# Side-chain swaps in a minibinder against a bacterial 4-hydroxy-3-methylbut-2-en-1-yl diphosphate synthase

Target sequence: MNDGIRFVSCPTCGRTRIDLIRIANEVEQRLAGCRKNIKVAVMGCVVNGPGEAREADIGIAGGDGVGLLFKKGQIIRKVPEDQLVECLLQEIDQM

Starting binder sequence: SDEEAVLRAIAAFILAVLGVPPSERLVELVMRVLRKYGVTDVEDFIKVQPEIMRDAKRVVEEALG

Predicted structure:
Amino acid sequence: MNDGIRFVSCPTCGRTRIDLIRIANEVEQRLAGCRKNIKVAVMGCVVNGPGEAREADIGIAGGDGVGLLFKKGQIIRKVPEDQLVECLLQEIDQM
Amino acid sequence: SDEEAVLRAIAAFILAVLGVPPSERLVELVMRVLRKYGVTDVEDFIKVQPEIMRDAKRVVEEALG
Repeated sequence: MNDGIRFVSCPTCGRTRIDLIRIANEVEQRLAGCRKNIKVAVMGCVVNGPGEAREADIGIAGGDGVGLLFKKGQIIRKVPEDQLVECLLQEIDQM
Repeated sequence: SDEEAVLRAIAAFILAVLGVPPSERLVELVMRVLRKYGVTDVEDFIKVQPEIMRDAKRVVEEALG
């Protein structure tokens, strides 16, 4: 059982320049051995249900060329598209 | 434009936190709230995030009836 990491992802809204599916797969791959008990959200324009963005310990959201890093429903900072994976992993490592 | 893209991303995020499926109408409504607070980039939003969340929640709830 892969414990600790839970992903929520959604398809792009058709105008997103961030390849969220590729980013989500890369994050999942890079975190495959991580044993930290955290919920990680990777979100496009639409979430899978109420509260997942609010409840995630950390996550990234994308849309139309913009990446957002958030924790527990709070946007922390804007992140360049090509740095989203590394930024998220660095934050998780410090948690 | 870049500003519009940033505001649209923030608006979609706000709707996600509120648990409301985004529509173009709702996204634009929340974008108007962001502009009311003078938000042009993510840093502007972060400074007033709690206030905007309260106002956005009220405006969205009114729109949903």

The target was the flavodoxin-type 4-hydroxy-3-methylbut-2-en-1-yl diphosphate synthase, possibly a single domain of it. The site lay mainly on strands bearing target V66, L68, F70 and Q74 through K78, bordered by loops and a helix carrying target A53 and R54. The 65-residue binder faced it chiefly with helices 1 and 3.

All structures and binding outcomes described here were computed, not measured. Each mutant was compared with the parent sequence, meaning the best design up to that point. Residues belong to the binder unless labelled as the target's.

## Helix 3 and target Q74

The verdict on V48I/P50R was a predicted improvement in binding. Position 48 made no lasting target contact with either side chain, while R50 grazed target Q74. Such sparse contacts explained little, although replacing a proline may have steadied helix 3. This mutant became the parent sequence.

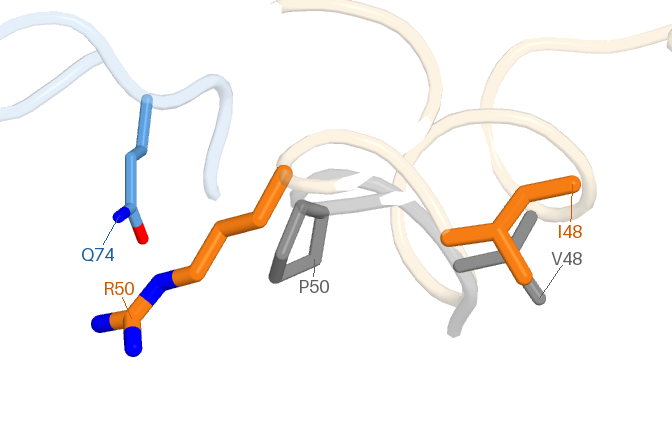
P50R and V48I with target Q74, showing old side chains in gray, new ones in orange and target residues in blue. Dashes in these pictures mark polar contacts in a single prediction; the text follows the consensus of the predictions, so the two can differ.

## Along helix 1

A9W/L18Y/G19I was flagged for a large predicted loss of affinity and discarded. In the parent, A9 rested on target V66, L18 had no stable contact, and G19 skimmed the target loop from G49 to G51. The mutant could not be placed reliably, so crowding by the bulkier side chains remained a conjecture.

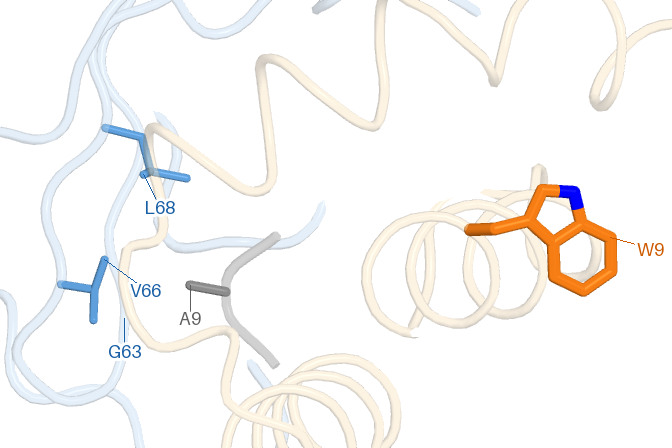
A9W overlaid on the parent pose, with target G63, V66 and L68.

The modelled interaction suffered with I10V/L18K, and the parent was kept. V10 lay against target I75 as isoleucine had, K18 brushed target R54, and A9 moved from target V66 to target L68. Bringing two positive charges together may have been the cost.

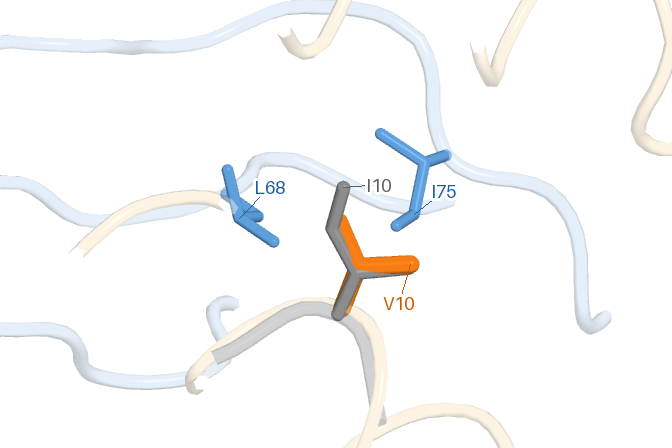
I10V with target L68 and I75.

D2S/V6D was judged an improved binder in the predictions. V6 had only grazed target V66, whereas D6 lay against target K78 and formed a salt bridge with it. Position 2 had no persistent contact before or after, making the new charge pair the likelier cause, though it was not isolated. Both swaps were carried forward.

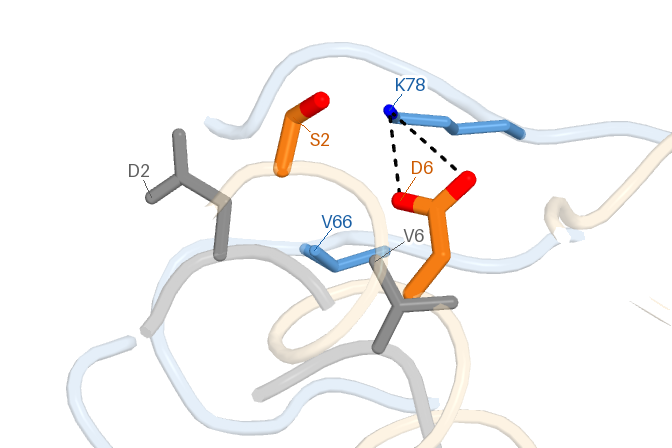
V6D and D2S with target V66 and K78.

A steep drop in computed affinity marked A9V/F13N, which was rejected. A9 had touched target V66, and F13 had covered target F70, G73, Q74 and I75. No dependable pose emerged for the mutant, but a small, polar asparagine would be a poor substitute for a ring on this largely nonpolar patch.

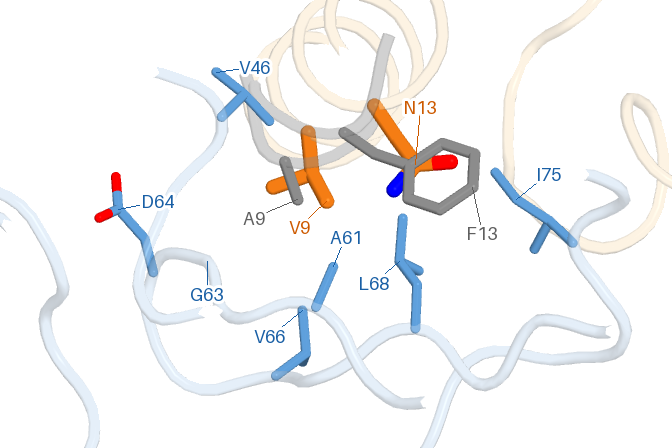
F13N and A9V with target residues including V66, L68 and I75.

## Helices 2 and 3 at target R15 and the Q74 strand

With E24V/R50L, the predicted interaction was essentially unaffected, and the parent stayed. V24 gave up the salt bridge from E24 to target R15, while L50 settled against target Q74 more fully than arginine had. The effects may have cancelled, or both may have been minor.

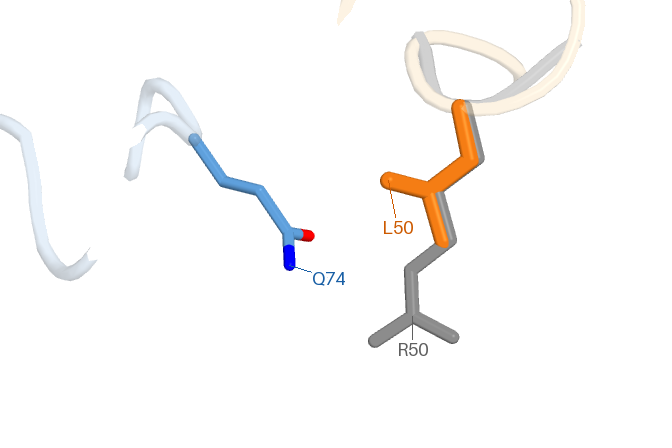
R50L with target Q74.

E24Q/Q49K was rated a severely impaired binder by prediction and was dropped. Q49 had lain against target Q74 and hydrogen-bonded to the backbone of target I75; K49 bonded to the backbone of target G73 instead. Q24 lost the bridge to target R15 and merely skimmed target G14. The binder shifted, parting A9 from target V66, F13 from target Q74 and V42 from target K78. Since losing the bridge had been tolerated in E24V/R50L, Q49K was the stronger suspect.

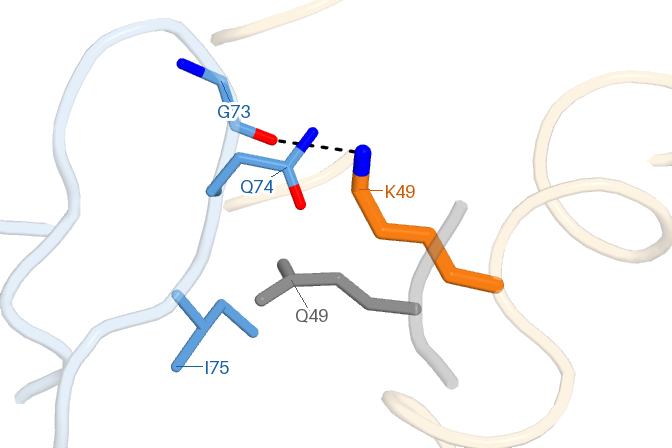
Q49K with target G73, Q74 and I75.

## The strand surface from target V66 to K78

F13Y/V42E drew a flag for a large expected affinity loss and was not kept. Y13 still met target F70 and I75 and hydrogen-bonded to the backbone of target G73. E42 formed a salt bridge with target K78 but lacked valine's contact with target L68. The pose moved, costing the packing of D6, A9 and I46 against target K78, V66 and I76, respectively. The new polar bonds apparently did not repay the disturbed fit.

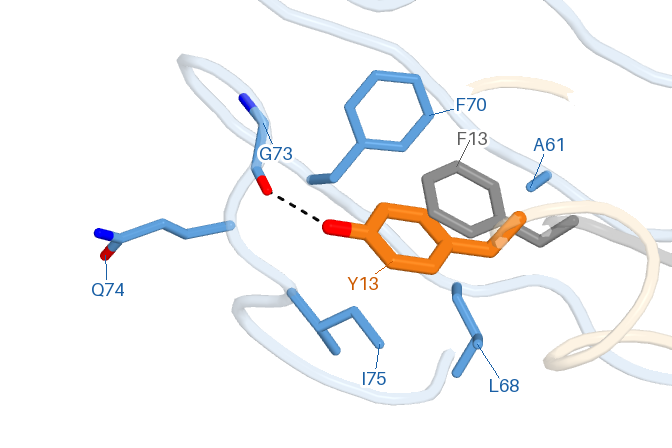
F13Y with target residues including F70, G73 and I75.

The computed interaction benefited from A9M/T40R/F45Y. Where A9 had reached only target V66, M9 spread across target G63, V66, L68 and K78. Y45 stayed on target I75, and position 40 remained without a steady partner. D6, F13 and I46 each gave up some packing. A long, flexible, nonpolar side chain plausibly filled space that alanine had left open, although no swap was tested alone. All three entered the parent sequence.

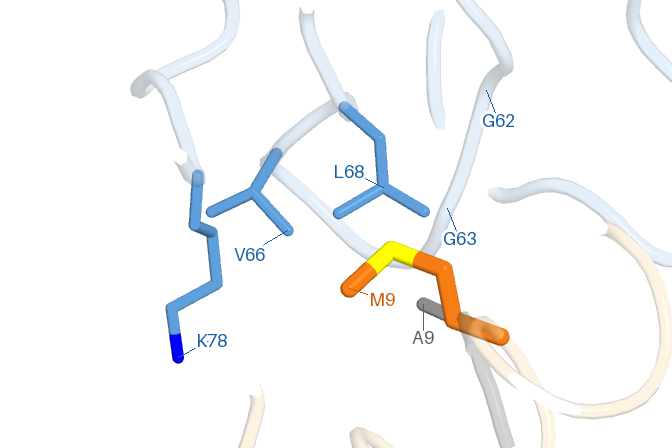
A9M with target G62, G63, V66, L68 and K78.

For M9A/V17I/I46Q, the predicted verdict was impaired binding, and the parent was retained. A9 fell back to target V66 alone, and F13 lost target L68. I17 added target A53 to valine's contacts with target R54 and G73, while Q46 stayed on target I75 and hydrogen-bonded to the backbone of target I75 and I76. The decline despite these additions was consistent with a useful role for M9.

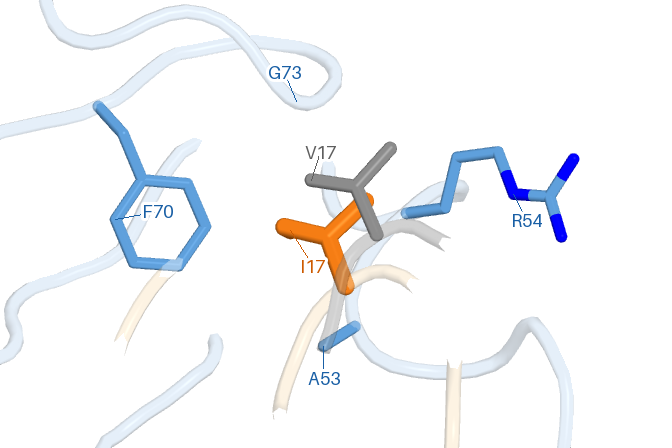
V17I with target A53, R54, F70 and G73.

D6A/P21A was flagged for reduced affinity in the model and set aside. A6 could not keep the salt bridge to target K78, and M9 also lost touch with that lysine. Position 21 had no stable contact in either form, which pointed to the missing aspartate.

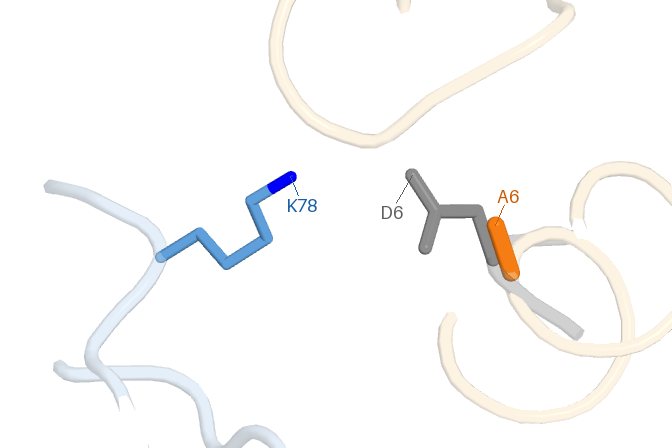
D6A with target K78.

## The patch around target F70 and I75

The predicted interaction suffered heavily with F13M/G19P/V20T, which was discarded. M13 kept target F70, G73 and I75 but missed target L68. In the following loop, P19 grazed target R54 in place of target P50 and G51, and T20 brushed target P50. A restored bridge from E24 to target R15 did not rescue the mutant. Losing the flat ring, the flexible glycine or both may have been responsible.

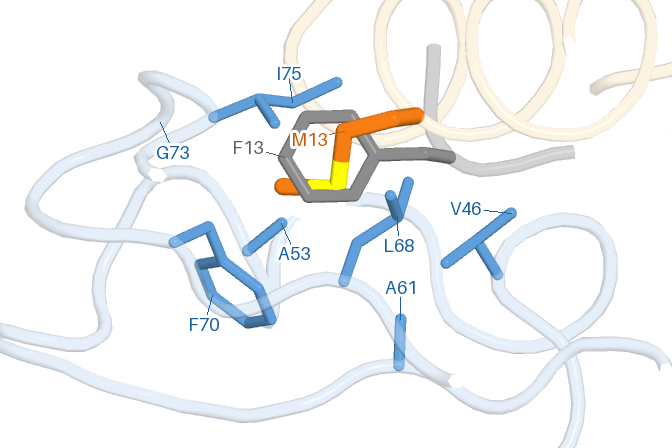
F13M with target residues including L68, F70, G73 and I75.

F13K/S23N was classed as a much poorer binder in the computation and was not adopted. K13 reached target F70 and I75 but not target L68 or G73, and N23 lost serine's faint contact with target R15. M9 and V17 also parted from target K78 and R54, respectively, although D6 and I46 regained some packing. Placing a charge on the nonpolar patch was probably costly.

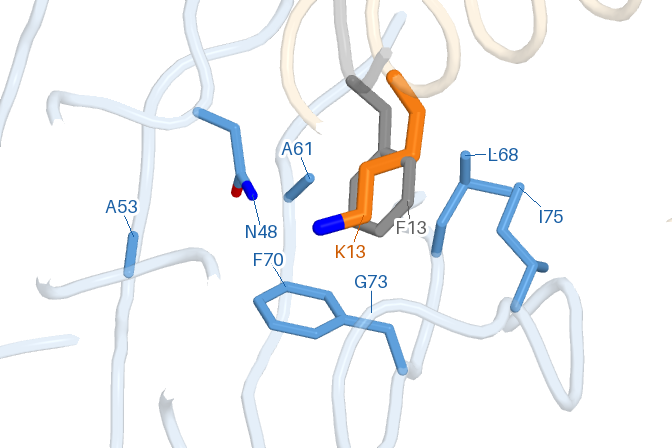
F13K with target residues including L68, F70, G73 and I75.

The flag on P21D/Q49F was a major predicted affinity loss, so the parent stood. P21 had made no lasting contact, whereas Q49 had bonded to the backbone of target I75, something a phenylalanine side chain cannot do. That explanation remained tentative because the mutant's placement was uncertain.

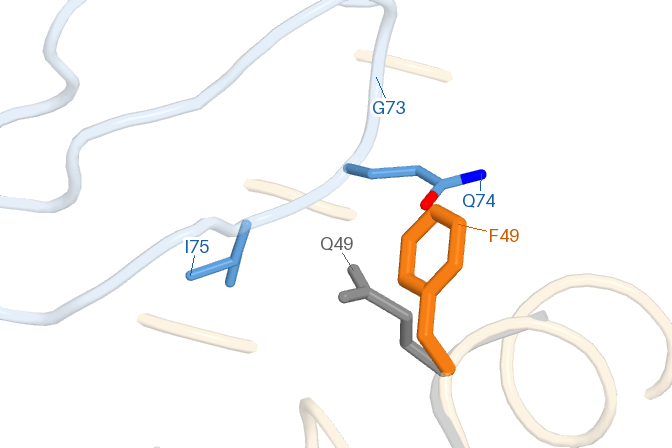
Q49F overlaid on the parent pose, with target G73, Q74 and I75.

The modelled interaction deteriorated sharply with F13D/Q49H, which was rejected. The swaps removed both the ring covering target L68, F70, G73 and I75 and the glutamine bonded to the target backbone. No trustworthy pose resulted, and either loss might have sufficed.

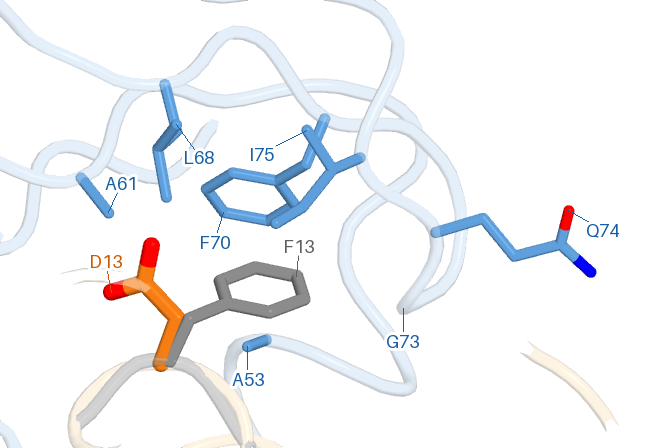
F13D overlaid on the parent pose, with target residues including L68, F70 and I75.

## The interface margins and target K78

I10V/E24G/D41S was predicted to be a roughly equivalent binder and did not replace the parent. V10 grazed target I75 as I10 had, G24 lost a faint contact with target R15, and position 41 stayed unengaged. M9 lost target G63 without evident penalty. The tolerance of I10V here suggested that L18K had caused the decline in I10V/L18K.

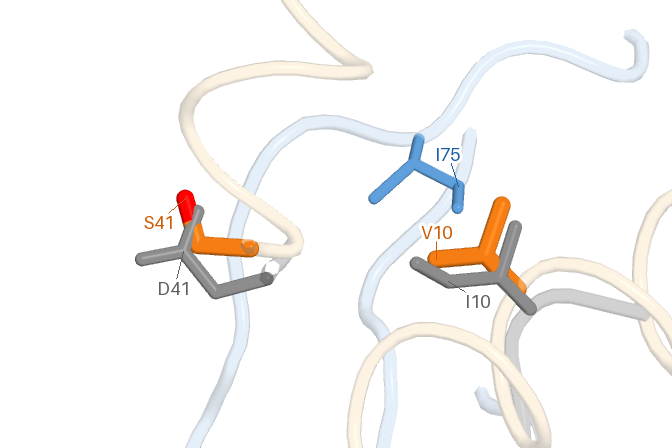
I10V and D41S with target I75.

D6E/E24Y/Y45I was flagged for lower expected affinity and was not carried forward. E6 preserved the bridge to target K78 and reached target V66, I45 remained on target I75, and Y24 lost the light touch on target R15. V17 gained a backbone hydrogen bond to target R54, but M9 lost target G63 and K78, and I46 left target I75. The longer acid or the missing ring may have disturbed neighbouring packing.

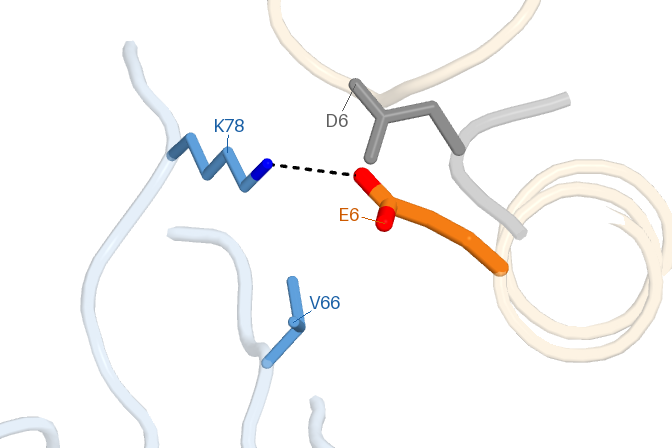
D6E with target V66 and K78.

## The interface as a whole

The best design carried D2S/V6D/A9M/T40R/F45Y/V48I/P50R. It was predicted to bind far better than the starting sequence, with a confidently modelled interface.

Final binder sequence: SSEEADLRMIAAFILAVLGVPPSERLVELVMRVLRKYGVRDVEDYIKIQREIMRDAKRVVEEALG

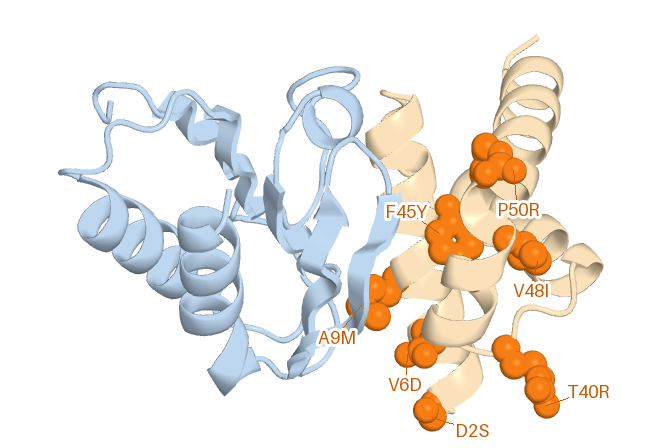
The final complex, with the target in pale blue, the binder in pale orange and side chains that differ from the start as orange spheres.

The predictions favored a nonpolar centre with specific polar contacts at its edges. They preferred phenylalanine at binder position 13, over target L68, F70, G73 and I75, and glutamine at 49, hydrogen-bonded to the backbone of target I75. Every mutant that replaced either fared far worse, even with tyrosine or methionine at 13, though always alongside other swaps.

They also favored a flexible hydrophobic methionine at 9, across target V66 and L68, and a short acid at 6, paired with target K78. Further packing came from V17 at target R54 and G73, P22 at target C45, V42 at target L68 and K78, and Y45 and I46 at target I75. Positions 10, 24, 41 and 50 appeared more forgiving.

The main changes to avoid were thus replacements of F13 or Q49, followed by alanine at 6 or 9. On less direct evidence, the predictions also disfavored tryptophan at 9, a positive charge near target R54, and bulky or rigid substitutes for G19.